Interviewer: The target is NAD(P)H-hydrate epimerase from Bacillota: MHFVTGEKMRKIDKYCIENLGIPAIVLMENAALKVLKHLHTDKLKKYIIVAATGNNGGDGLAVARHLITMDKEVKVFILGSLDKTSKCFSINYNILKNMEADIQVIKNQNNINNLKKEIKKGDIVIDSIFGTGLSKSIKGEYKETIKVINKYSKHILSIDIPSGLNCDTGEIYNVCIKANETVTLQLNKKGFLNPNAKDYTGEVLIERIGMPPNIVDIF

The starting nanobody, numbered sequentially, is: QVQLQESGGGLVQAGGSLRLSCAASGSIDNVVMRGWYRQAPGKEREFVAGIESDGDVNYADSVKGRFTISRDNAKNTVYLQMNSLKPEDTAVYYCAVIEYEISPKFPNTERLYFYWGQGTQVTVSS

The predicted pose of the binder on its target:
Amino acid sequence: MHFVTGEKMRKIDKYCIENLGIPAIVLMENAALKVLKHLHTDKLKKYIIVAATGNNGGDGLAVARHLITMDKEVKVFILGSLDKTSKCFSINYNILKNMEADIQVIKNQNNINNLKKEIKKGDIVIDSIFGTGLSKSIKGEYKETIKVINKYSKHILSIDIPSGLNCDTGEIYNVCIKANETVTLQLNKKGFLNPNAKDYTGEVLIERIGMPPNIVDIF
Amino acid sequence: QVQLQESGGGLVQAGGSLRLSCAASGSIDNVVMRGWYRQAPGKEREFVAGIESDGDVNYADSVKGRFTISRDNAKNTVYLQMNSLKPEDTAVYYCAVIEYEISPKFPNTERLYFYWGQGTQVTVSS
Repeated sequence: MHFVTGEKMRKIDKYCIENLGIPAIVLMENAALKVLKHLHTDKLKKYIIVAATGNNGGDGLAVARHLITMDKEVKVFILGSLDKTSKCFSINYNILKNMEADIQVIKNQNNINNLKKEIKKGDIVIDSIFGTGLSKSIKGEYKETIKVINKYSKHILSIDIPSGLNCDTGEIYNVCIKANETVTLQLNKKGFLNPNAKDYTGEVLIERIGMPPNIVDIF
Repeated sequence: QVQLQESGGGLVQAGGSLRLSCAASGSIDNVVMRGWYRQAPGKEREFVAGIESDGDVNYADSVKGRFTISRDNAKNTVYLQMNSLKPEDTAVYYCAVIEYEISPKFPNTERLYFYWGQGTQVTVSS
């Protein structure tokens, strides 16, 4: 198993999509199914998904779609602009809209208060805000949302990496999700070598999402 | 069960060198990385250097160019050569093994698990 930087992970993703021809949406669907394994669907009923508008958020929306088809209560909260979304996010967002899923966009304190209310009633929160692409301090609604998730959640699962953790160093930028579990996708991140990152990652679970086993050796 | 024993610590003058050794015994199946961590007084434990099962090495920025990690698979031992030592390198140095463990809850899923040695003191005087 290799520990990779965020930069190397992005190069590997790009190679799989552009050179091997694996559609990005196929990798996202595989990721969502692997995350779903860890969501205790035999026991839990109410799921809160908090997603930004990139591919980490798209993974969360794909998970939400599956949970809805399993007759679970799902509340989706979106951070960021719906005018600036990744392609795969948009695909799953449009599917969720067509399914009439419960989706709210966090624009202000009222929306954050609604999130807090739903978290208190929920069984688990899925952190789908920032993945390996985070490079700056977290501000505004993102920062306040992370604080609310940390304070009021019964259980938190982060997709790929806790939002706010530097994937290369394992240090936090200024605020970070304190997950009970992190389902990291395909490869370990160098930041997991930092033992202090465990306070934020919780248990790190590695799931392979359909990339060839020798892909790391190419770079 | 893995047993880790560090040796090679001690007192050294600034600019000097030390070589740490970590011998492993017991079952070490599914090893992902063997490495060195350190904890200075009043500080959190931090990563220093690691060597992955395929031979790839990782260093903390603070030690790059000064420290070298290596291994002897026949002796099941990992070494940390520490050159150009500085007072800020003063710490307890811990050997570590990082393994995949099969998740007890999800047998098709692997989790990262750390095993630690007892630690060896390195003191660098000015």

Designer: All structures and binding effects here are predictions, so experiments might show something different.

Interviewer: What happens with Asp56Tyr + Asn58Met + Thr109Ile + Arg111Gln, in the binder's CDR2 and CDR3?

Designer: The variant underperforms the start in silico. The binder's Asp56 hardly contacts the target, but Asn58 hydrogen-bonds to target Lys190, Thr109 to target Lys37 and Glu207, and Arg111 forms a salt bridge with target Glu203. Removing those polar links may explain it, though the variant has no reliable pose.

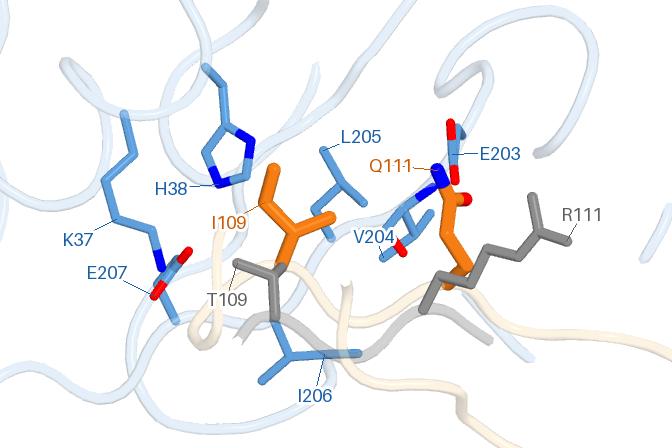
Thr109Ile + Arg111Gln is overlaid on the starting pose, old side chains gray and new ones orange, with target residues including Lys37, Glu203 and Glu207 in blue. In every panel, a dashed line is a polar contact in that particular model; only those that persist from model to model count as bonds in the text.

Interviewer: And Glu52Tyr, in CDR2?

Designer: It is predicted to diminish binding sharply. The glutamate hydrogen-bonds to target His2, and a bulky ring may fit poorly there. The variant cannot be placed with confidence.

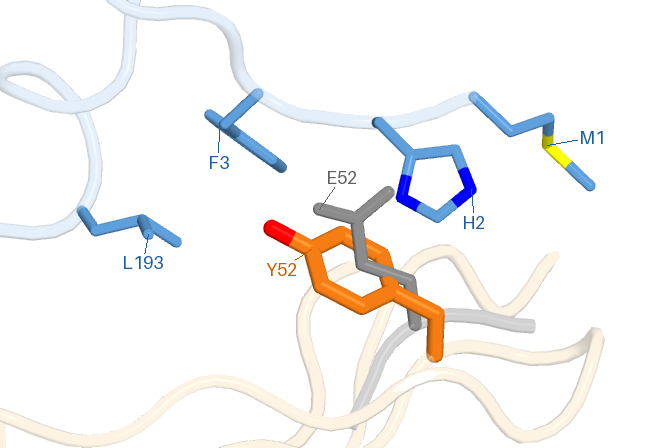
Glu52Tyr is shown with target Met1, His2, Phe3 and Leu193.

Interviewer: What about Glu110Lys, in CDR3?

Designer: That is a predicted gain, and it becomes the running best. The salt bridge to target Arg208 disappears, while the backbone hydrogen bond to target Ile206 stays. Elsewhere, binder Ile98 now meets target Phe3, and binder Tyr100 bonds to target His2. The local contacts don't explain why reversing the charge helps.

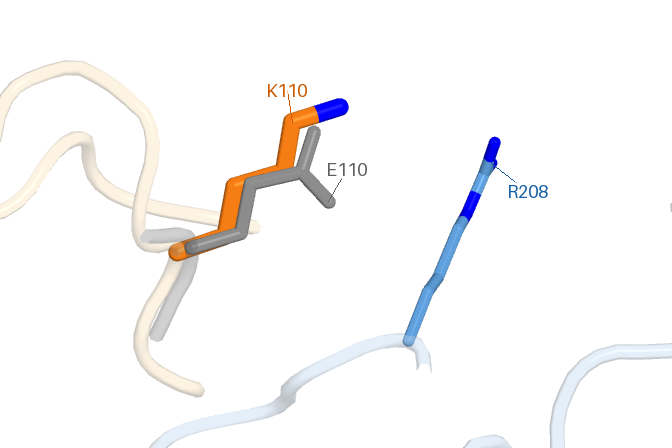
Glu110Lys appears beside target Arg208.

Interviewer: With Lys110 in place, how does Glu52Tyr fare?

Designer: It is predicted to be harmful. Tyrosine rests against target His2 and Phe3 but gives up glutamate's hydrogen bond to the His2 backbone. Binder Ser53 and Asp54 also lose their bonds to the target's N-terminus, suggesting that ring packing cannot replace this polar network.

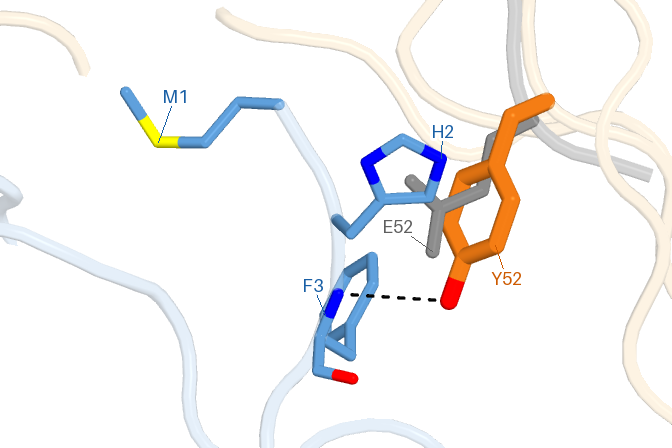
Glu52Tyr is drawn with target Met1, His2 and Phe3.

Interviewer: What does Arg111Tyr do in CDR3?

Designer: It is predicted to destabilize the complex. Both side chains touch target Leu205, but only arginine pairs with target Glu203, so the positive charge probably matters.

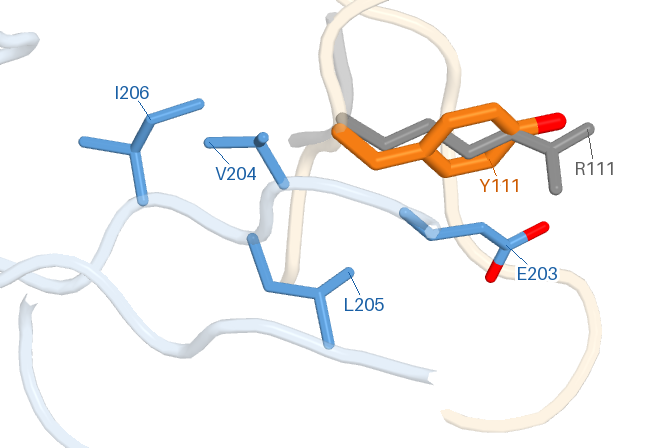
Arg111Tyr sits alongside target Glu203 through Ile206.

Interviewer: How about Val32Ala + Glu52Arg + Asn58Phe + Leu112Thr, across all three CDRs?

Designer: A large predicted loss, with no dependable pose. Binder Leu112 normally nestles among target Phe3, Asn188, Phe192, Val204 and Ile206. A smaller, polar threonine probably suits that mostly hydrophobic pocket badly, but the other mutations could share the blame.

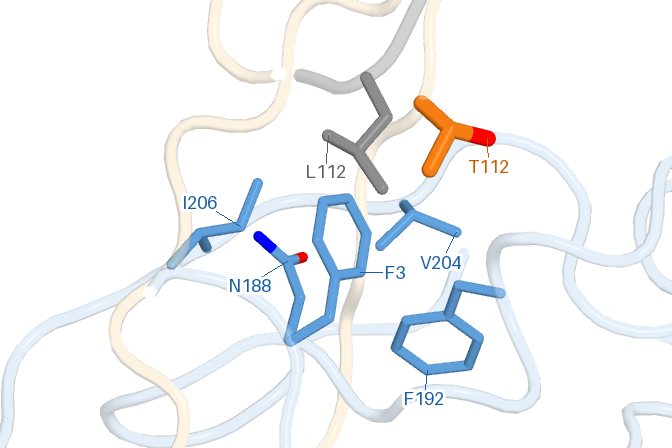
Leu112Thr is overlaid on the earlier pose, among target Phe3, Asn188, Phe192, Val204 and Ile206.

Interviewer: And Tyr100Ser, in CDR3?

Designer: It is predicted to be harmless, though no improvement, so the running best stays. Serine loses tyrosine's hydrogen bonds to target His2 and Asn188 and only grazes Ile206. Those contacts seem dispensable.

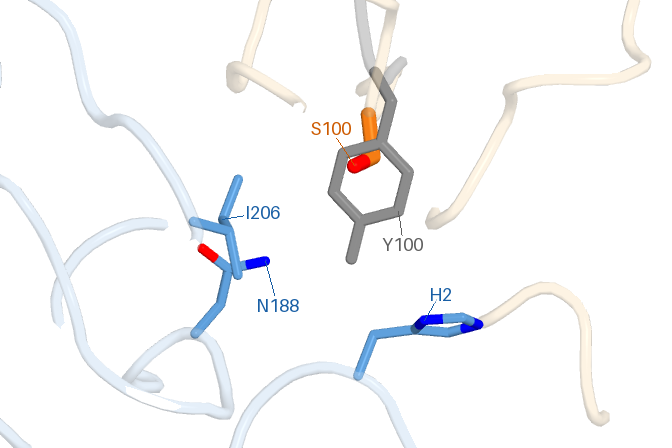
Tyr100Ser is shown with target His2, Asn188 and Ile206.

Interviewer: What comes of Glu52Phe?

Designer: It underperforms the running best in silico. Like tyrosine, phenylalanine lies against target His2 and Phe3, while the hydrogen bonds from binder positions 52 to 54 vanish. With or without a hydroxyl, a ring appears to disrupt them.

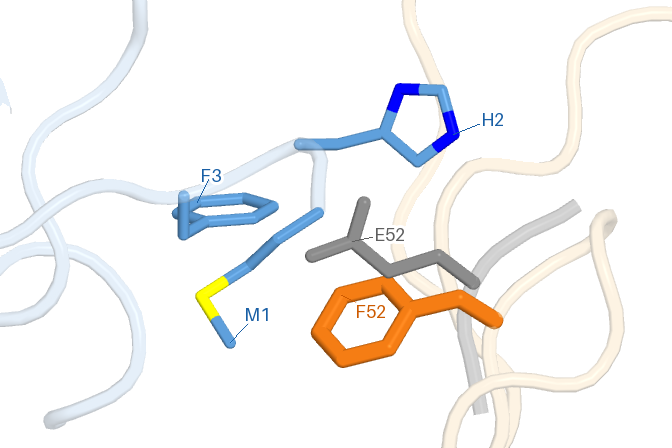
Glu52Phe appears with target Met1, His2 and Phe3.

Interviewer: What about Val32Ala, in CDR1?

Designer: It is predicted to diminish binding. Valine touches target His2 and Phe3, whereas alanine reaches only Phe3. Binder Ser53 and Tyr100 lose their bonds to that histidine, although Glu52 gains one. Valine's bulk may help position it.

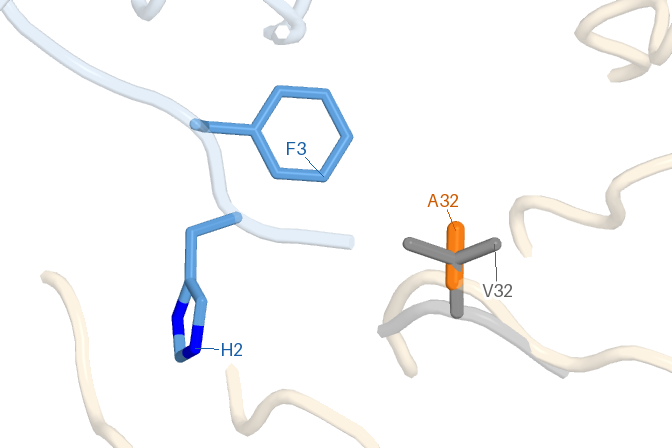
Val32Ala is drawn beside target His2 and Phe3.

Interviewer: And Asn58Tyr, in CDR2?

Designer: That is predicted to destabilize the complex severely. Asparagine's hydrogen bond to target Lys190 goes, and tyrosine instead contacts target Phe3 and bonds to its backbone. Binder Ser53 and Tyr100 let go of target His2, so the ring may disturb the fit around the N-terminus.

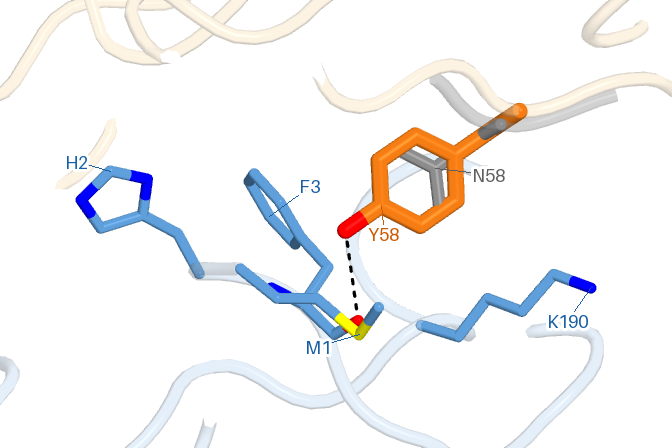
Asn58Tyr is shown with target Met1, His2, Phe3 and Lys190.

Interviewer: How does Asn58Asp + Ile98Val + Asn108Lys + Leu112Arg fare, in CDR2 and CDR3?

Designer: It underperforms badly in silico, and its placement is uncertain. Arginine at binder position 112 would push a charge into the target's hydrophobic pocket. That is a plausible cause, but it isn't isolated here.

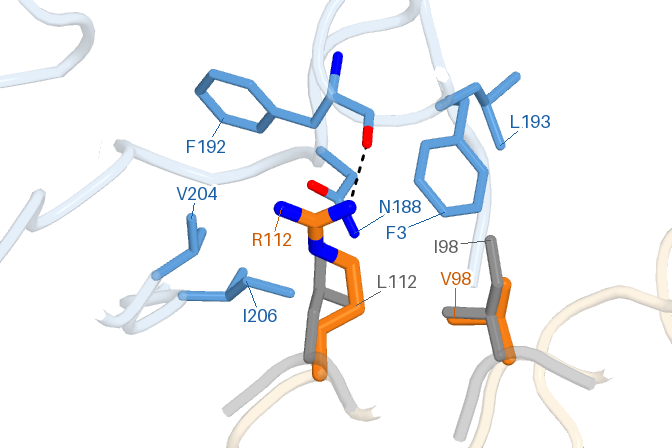
Leu112Arg + Ile98Val appears with target residues including Phe3, Phe192, Leu193 and Ile206.

Interviewer: What does Thr109Leu do in CDR3?

Designer: It is predicted to be very harmful, leaving no trustworthy pose. Threonine hydrogen-bonds to target Lys37 and Glu207 while fitting against His38 and Leu205. Leucine is larger and lacks the hydroxyl, so it probably mismatches this site in both shape and polarity.

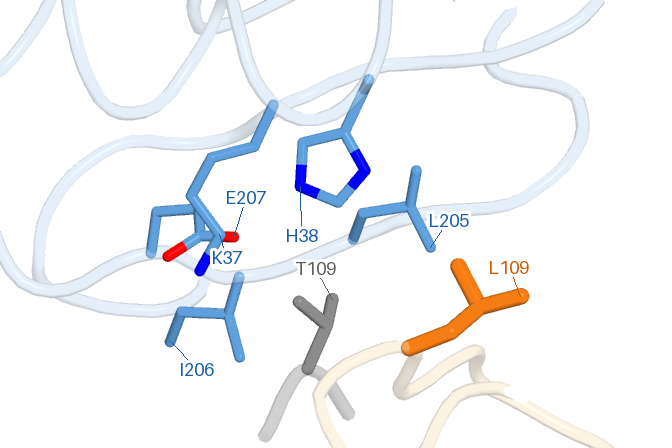
Thr109Leu sits among target Lys37, His38, Leu205, Ile206 and Glu207.

Interviewer: And Met33Trp + Ile98Val + Tyr100Glu + Lys105Arg, in CDR1 and CDR3?

Designer: This variant is predicted to boost binding and becomes the running best. Tryptophan keeps methionine's contact with target Leu193 and also reaches Phe3, from which the shorter valine withdraws. Glutamate retains only tyrosine's bond to target Asn188. Arginine hydrogen-bonds to target His40, which lysine merely brushes. Binder Phe114 also gains contact with target Leu193. Better hydrophobic coverage may contribute, but no single mutation can take the credit.

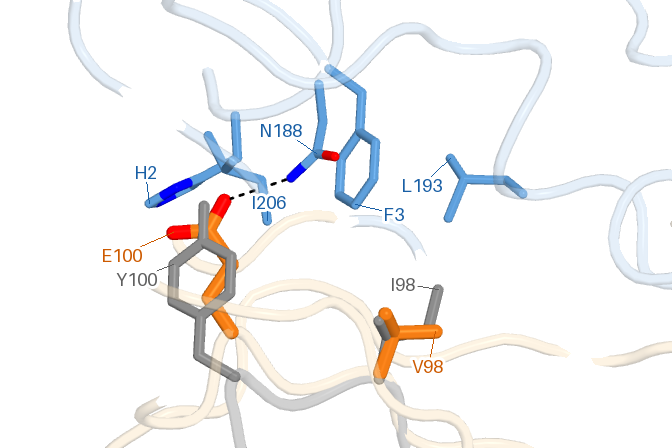
Tyr100Glu + Ile98Val is drawn with target His2, Phe3, Asn188, Leu193 and Ile206.

Interviewer: From there, what about Val32Ile + Ser103Gln + Lys110Val + Leu112Arg, in the same loops?

Designer: The predicted loss is large, and no reliable pose emerges. Binder Lys110 and Leu112 ordinarily pair their backbones with target Ile206 and Val204. Arginine in the leucine's pocket is again a suspect, though again not the only change.

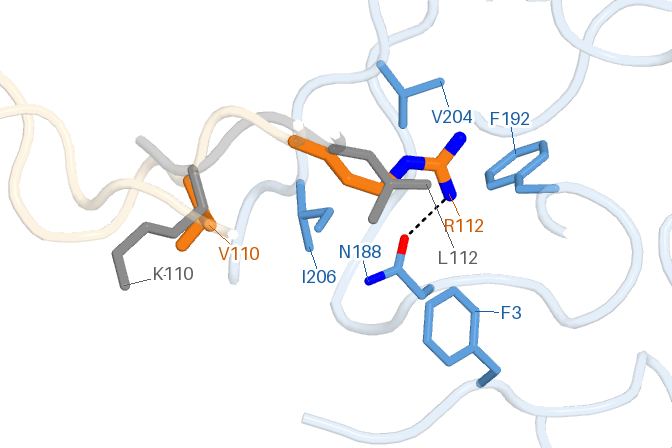
Leu112Arg + Lys110Val is shown with target Phe3, Asn188, Phe192, Val204 and Ile206.

Interviewer: What happens with Trp33Met + Asp54Phe + Arg111Phe + Phe114Tyr, spanning the three CDRs?

Designer: It is predicted to diminish binding greatly. It removes the tryptophan covering target Phe3 and Leu193, the aspartate bonded to target Met1, and the arginine paired with target Glu203, while adding a hydroxyl near Leu193. Any of these could matter, and the new contacts are too uncertain to read.

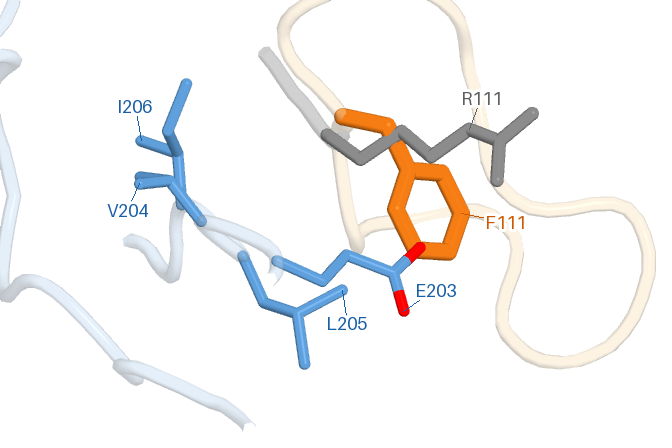
Arg111Phe appears alongside target Glu203 through Ile206.

Interviewer: And Asn58Trp, in CDR2?

Designer: It is predicted to be neutral and isn't kept. Tryptophan leans against target Lys190, perhaps compensating for asparagine's lost hydrogen bond. Bulk alone therefore seems not to explain the tyrosine result, although the surrounding designs differ.

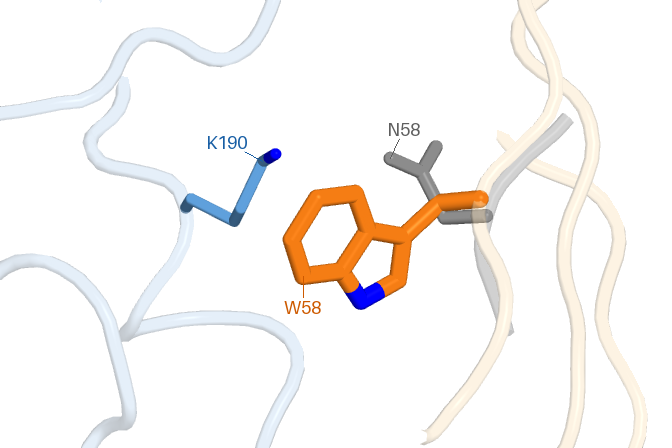
Asn58Trp is drawn beside target Lys190.

Interviewer: Which design is best overall?

Designer: The one carrying Met33Trp + Ile98Val + Tyr100Glu + Lys105Arg + Glu110Lys, which far outperforms the start in silico and has a confidently modelled interface: QVQLQESGGGLVQAGGSLRLSCAASGSIDNVVWRGWYRQAPGKEREFVAGIESDGDVNYADSVKGRFTISRDNAKNTVYLQMNSLKPEDTAVYYCAVVEEEISPRFPNTKRLYFYWGQGTQVTVSS

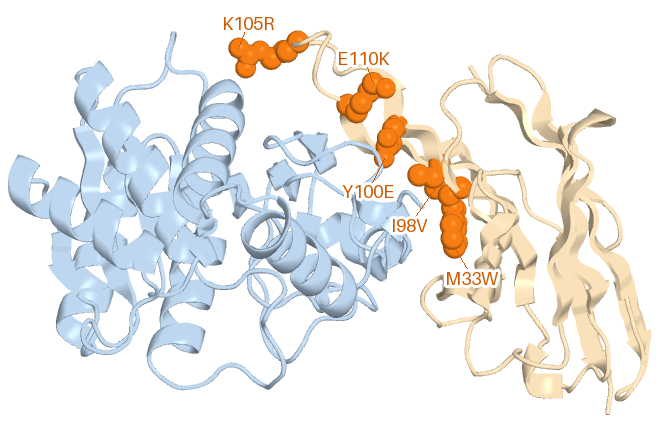
The final complex shows the target in pale blue and the binder in pale orange, with side chains that differ from the start as orange spheres.

Interviewer: What does this target want from a binder?

Designer: The predictions favor a CDR3 that pairs its backbone with target Val204 and Ile206. Along it, they favor hydrophobic Leu112 in the pocket, small polar Thr109 by target Lys37 and Glu207, and positive Arg111 opposite target Glu203. At binder position 110, lysine is preferred to glutamate.

Around the target's N-terminus, they favor the binder's Val32 for packing and Glu52, Ser53 and Asp54 for hydrogen bonds. Binder Trp33 over target Phe3 and Leu193, and binder Arg105 at target His40, are supported only as part of a group. The binder's framework residues Tyr37, Glu44, Arg45 and Trp116 contact target Leu193, Pro195 and Asn196, but remain untested.

Binder position 100 appears tolerant, while 58 accepts asparagine or tryptophan, both engaging target Lys190. The predictions argue against aromatic rings at 52, alanine at 32, tyrosine at 58 or 111, and leucine at 109. Polar or charged side chains at 112 also look unfavorable, though that evidence comes only from combined mutations.